Q: The target is UPF0251 protein VPA0321 from Vibrio parahaemolyticus: MARPKIERRICGRAAHHCFKPNGVPFHQLEQVAILPEELEALRLADLEGLSQQQAADQMGISRQTFGNTVKSARFKVAKSLVEGHALVFPNEESNL

The starting minibinder is: MSDFDFNFENVLRAFLKAGMDPDDARREARQFVNGIGGLSKLEAAILLATAIAVYKEEEERRKS

Backbone model:
Amino acid sequence: MARPKIERRICGRAAHHCFKPNGVPFHQLEQVAILPEELEALRLADLEGLSQQQAADQMGISRQTFGNTVKSARFKVAKSLVEGHALVFPNEESNL
Amino acid sequence: MSDFDFNFENVLRAFLKAGMDPDDARREARQFVNGIGGLSKLEAAILLATAIAVYKEEEERRKS
Repeated sequence: MARPKIERRICGRAAHHCFKPNGVPFHQLEQVAILPEELEALRLADLEGLSQQQAADQMGISRQTFGNTVKSARFKVAKSLVEGHALVFPNEESNL
Repeated sequence: MSDFDFNFENVLRAFLKAGMDPDDARREARQFVNGIGGLSKLEAAILLATAIAVYKEEEERRKS
């Protein structure tokens, strides 16, 4: 119980920015957080299809760091889909 | 008005186009569609693209 999640806001927010298996209450699921930089890396690599160098340049990080970030993010997604975990996406921090 | 809808048929088609086995594609598409109700369209698009990328990586490992 050390880390209260935003359960008291779940009525309004837990369904937002979460991918979860149907039929399982959110509070019963293990949760895997996608970090803001991980989500951006996935957007650039997988949705936009940029090269690692192009994506790394846009994020202001090294190509190696970008590659590691994408691998970590993809692993989180794959594991959650296979294991049935909830994927928790970052809250809206910036629209720009 | 976005014309792209993350419904079962569109997601299934994307998985099949990526080469996913039809039984797996149906299962994954159902899971995807059932799970994205709380996501924005951008978030769902990213997740779909990543799921396809992950699948393609796993296929390459199996065949190599």

All structures and binding outcomes here are predictions, untested by experiment.

What do the binder changes D21S, E43Q, V54I and K56R do in the first round?

A: Predicted affinity holds level, so the starting design remains the current lead. Binder E43 hydrogen-bonds to target H17; glutamine bonds to the backbone of target P90 instead, still resting against F89. The larger I54 reaches beyond target R74 to V77 and A78, while binder T50 loses R74. Positions 21 and 56 make no lasting contact.

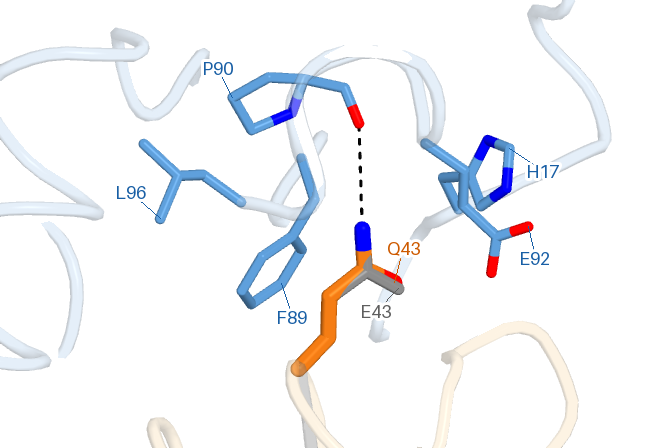
E43Q is shown with the old side chain in gray, the new in orange, and target residues including H17, F89 and P90 in blue. Only one of the repeated predictions is pictured each time, with dashes for its possible hydrogen bonds; a bond that most other predictions lack is treated as absent in the text.

Q: What about L12A, E28L, L42F and E43I?

A: This design is expected to be a weaker binder and is dropped. Binder F42 settles against target R43, and I43 against target L39 and F89, but isoleucine cannot keep glutamate's hydrogen bond to H17. Binder Q31 and G38 also lose hydrogen bonds to the target backbone, and E57 its salt bridge to target R74. These polar losses may explain the result, though no single change can be blamed.

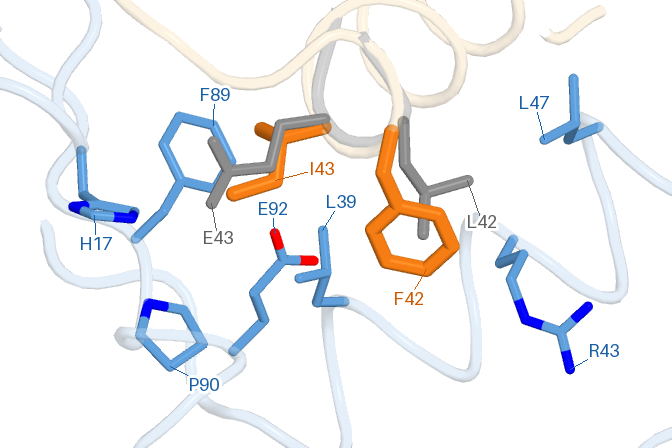
E43I and L42F appear with target H17, L39, R43 and F89.

Q: How does F32I fare alone?

A: It ranks slightly higher and becomes the current lead. In the binder's second helix, phenylalanine only grazes target F19, whereas the branched isoleucine packs against it. That closer hydrophobic fit may outweigh binder L47 losing touch with target V77 and F89.

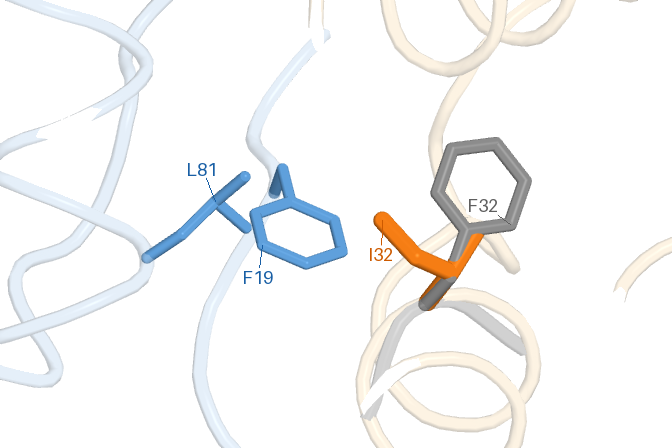
F32I is drawn beside target F19 and L81.

Q: And N10S, I32F, G35N and L42E together?

A: There is no clear predicted gain or loss, and none is kept. Binder N35 lies against target F19 and K20, which glycine only brushed, and forms a backbone hydrogen bond with K20. The restored F32 also meets F19. However, binder E42 puts a negative charge near target E93, possibly offsetting the added contacts. Position 10 stays out of the interface.

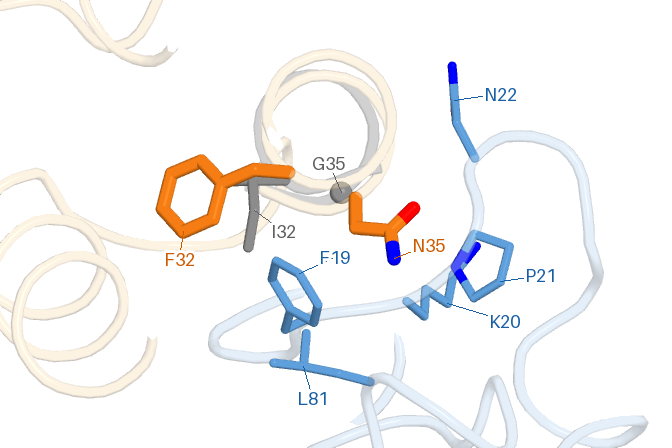
G35N and I32F are shown with target F19, K20, N22 and L81.

Q: What does N34D do?

A: The design ranks about the same, so the current lead stands. Asparagine and aspartate are similar in shape, and both rest on target N22 from the second helix, suggesting that the added charge matters little.

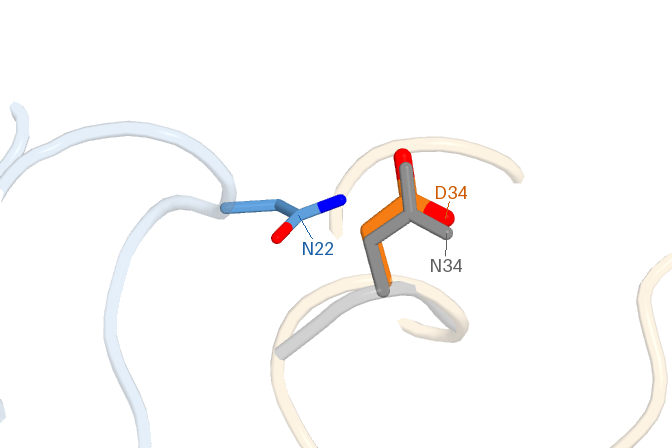
N34D appears next to target N22.

Q: What if N34D comes with M1P, S2I and V54T?

A: Predicted affinity hardly moves, and the set is left behind. The more polar T54 gives up valine's packing on target R74 and A78, and D34 only skims target K20 and N22. Binder Q31 and L47 pick up target L81 and V77 respectively, perhaps compensating. The first two residues form no stable contact.

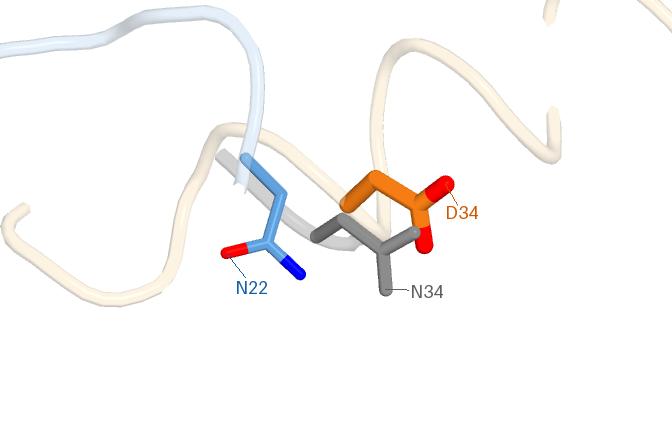
N34D is drawn with target N22 in this combination.

Q: And just S2I with N34D?

A: Again the ranking is level, and neither is adopted. Binder I2 now reaches target L47, unlike serine, and D34 keeps target N22. The extra hydrophobic contact at the binder's tip brings no evident benefit.

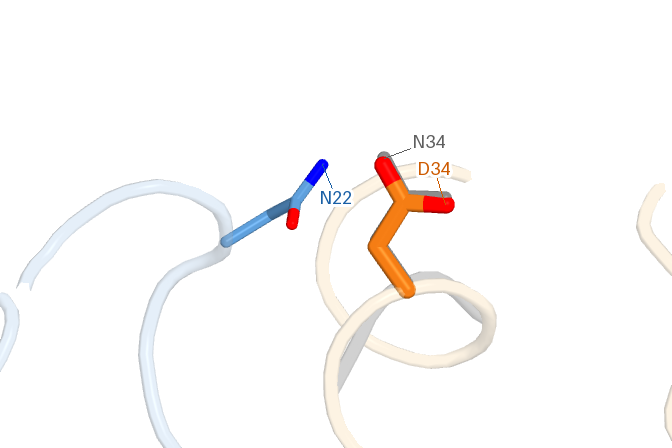
Target N22 is shown beside N34D from this pair.

Q: What happens with V54M and E57W?

A: Predicted affinity falls sharply, and both are discarded. In the current lead's third helix, V54 sits against target R74 and A78, and E57 forms a salt bridge with R74. The variant cannot be placed reliably on the target, so its contacts are unknown. Removing the charge while adding bulk plausibly disrupts this patch, but the two changes cannot be separated.

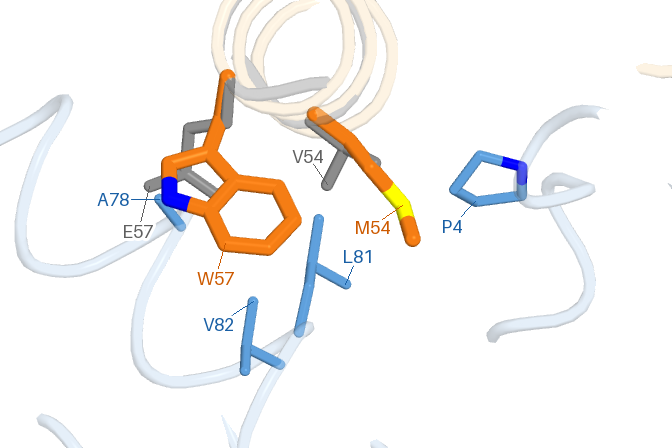
V54M and E57W are shown with target P4, A78, L81 and V82, with the old binder laid onto the new pose.

Q: How about Q31Y?

A: It ranks alongside the current lead, which stays. Tyrosine trades glutamine's hydrogen bond to the backbone of target L81 for packing on target P21. Binder G38 gains a hydrogen bond to target H16 while E57 loses its salt bridge, so the exchanges may cancel.

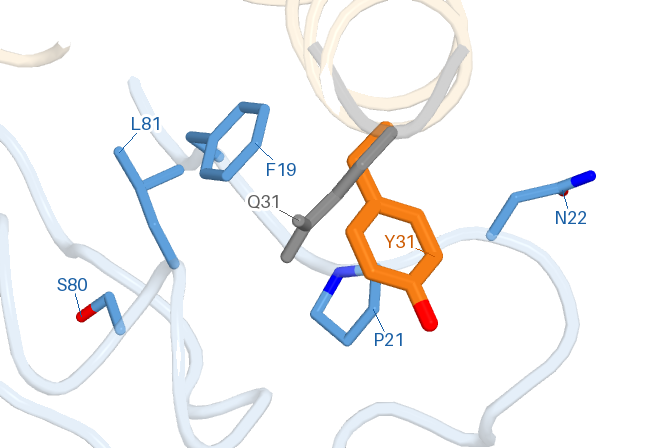
Q31Y appears among target F19, P21, N22 and L81.

Q: What do V54I and K56R do as a pair?

A: They give a slight predicted gain and enter the current lead. Isoleucine's extra carbon adds target V77 to valine's contacts with R74 and A78, although binder T50 loses R74. Position 56 does not engage the target, making I54 the likelier contributor, though that is unproven. The same pair brought no gain in the first round, with other changes and before F32I.

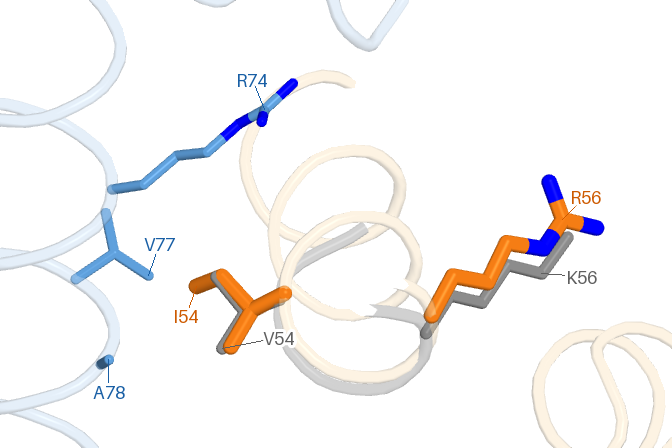
V54I and K56R are drawn with target R74, V77 and A78.

Q: What comes of D21S and Q31I?

A: Predicted affinity is essentially unchanged, so neither carries forward. Isoleucine cannot hydrogen-bond to target L81 and only brushes it, while position 21 remains uninvolved. Binder I32 and I36 lose target F19 and E57 loses its salt bridge, but N34 and S40 gain hydrogen bonds to target N22 and E92, which may compensate.

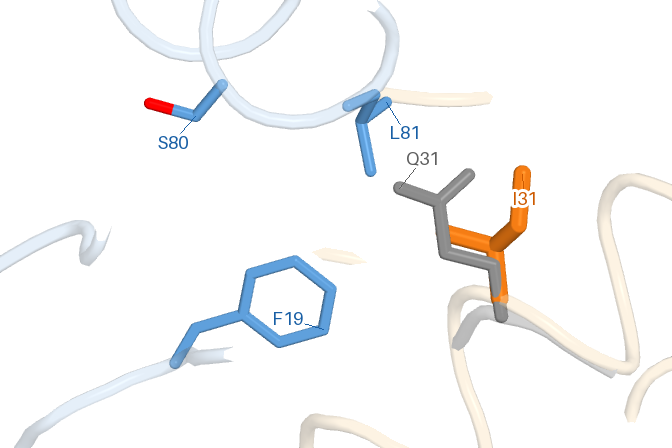
Q31I is shown near target F19, S80 and L81.

Q: And A44S?

A: It ranks about equally and is not kept. Neither side chain holds a target contact from this third-helix position. Elsewhere, binder Q31 lets go of target L81, and I32 shifts from target F19 to L81, with no apparent net effect.

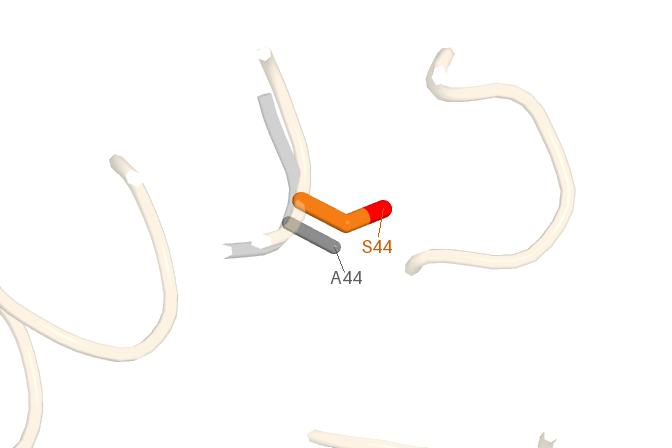
A44S is shown with no target residue close enough to draw.

Q: What about M1P, S2I, F8L and E28M?

A: The result is expected to be a slightly stronger binder and becomes the current lead. None of the new residues, spread from the N-terminus to the second helix, steadily touches the target; the old E28 merely grazed target L81. Binder N34 regains target N22, but the contacts offer little explanation.

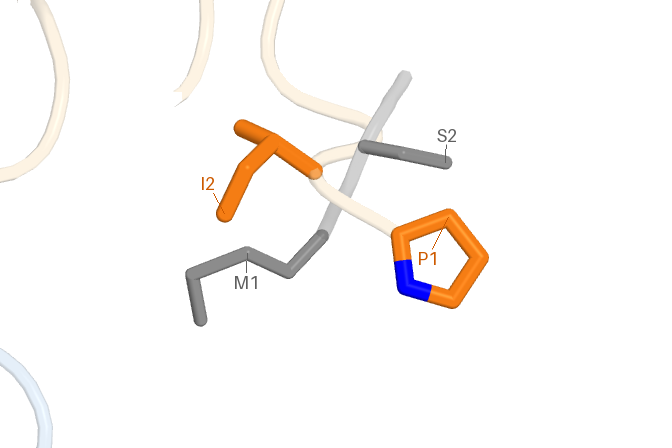
M1P and S2I are shown with the old binder laid onto the new pose and no target residue in drawing range.

Q: How do L12A and S64Q fare?

A: Predicted affinity rises plainly, and both join the current lead. Neither position 12 in the first helix nor 64 at the C-terminus has a steady target contact, before or after. Binder T50 recovers target R74, while I32 and N34 lose target F19 and N22, leaving the gain unexplained. L12A was also in the second round's lower-ranking set, so it does not guarantee a benefit.

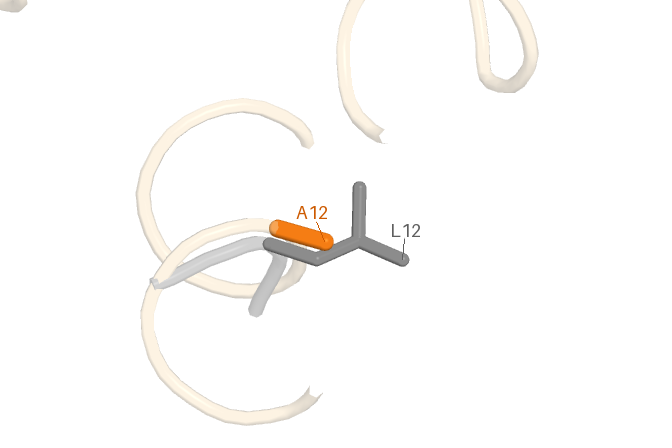
L12A is drawn without target residues, as none lies near enough.

Q: Which design is best overall?

A: It carries M1P, S2I, F8L, L12A, E28M, F32I, V54I, K56R and S64Q, and ranks far higher than the start: PIDFDFNLENVARAFLKAGMDPDDARRMARQIVNGIGGLSKLEAAILLATAIAIYREEEERRKQ

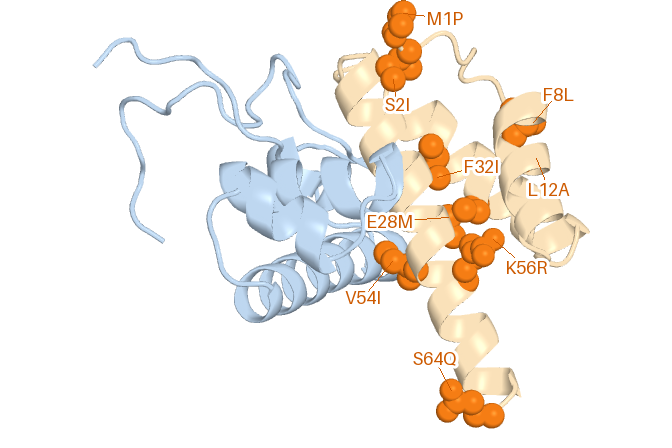
The whole complex shows the target in pale blue and the binder in pale orange, with side chains that differ from the start as orange spheres.

Q: What does this target want from a binder?

A: The predictions favor a largely hydrophobic face on the binder's third helix. Binder I46 fits against target L39, L42 and R43, the small A45 and A49 against target L47, and binder L47 against target F19. Binder I54 covers target R74, V77 and A78, though valine and threonine appear tolerated. Polar partners complete this face: binder T50 hydrogen-bonds to target D46, E43 to target H17, and E57 pairs with target R74.

In the preceding binder loop, hydrophobic I36 meets target F19, binder L39 meets target H17, C18 and F89, and G38 bonds to the backbone of H17. On the second helix, isoleucine is slightly favored at 32, although its F19 contact does not persist, and Q31's hydrogen bond to target L81 seems replaceable. Many of these positions were never varied, so their roles rest on modelled contacts alone.

The predictions argue against bulky replacements at 54 and 57 together, and against sets of changes that shed several polar contacts without replacing them. They also favor some combinations away from the interface, for reasons the contacts do not reveal.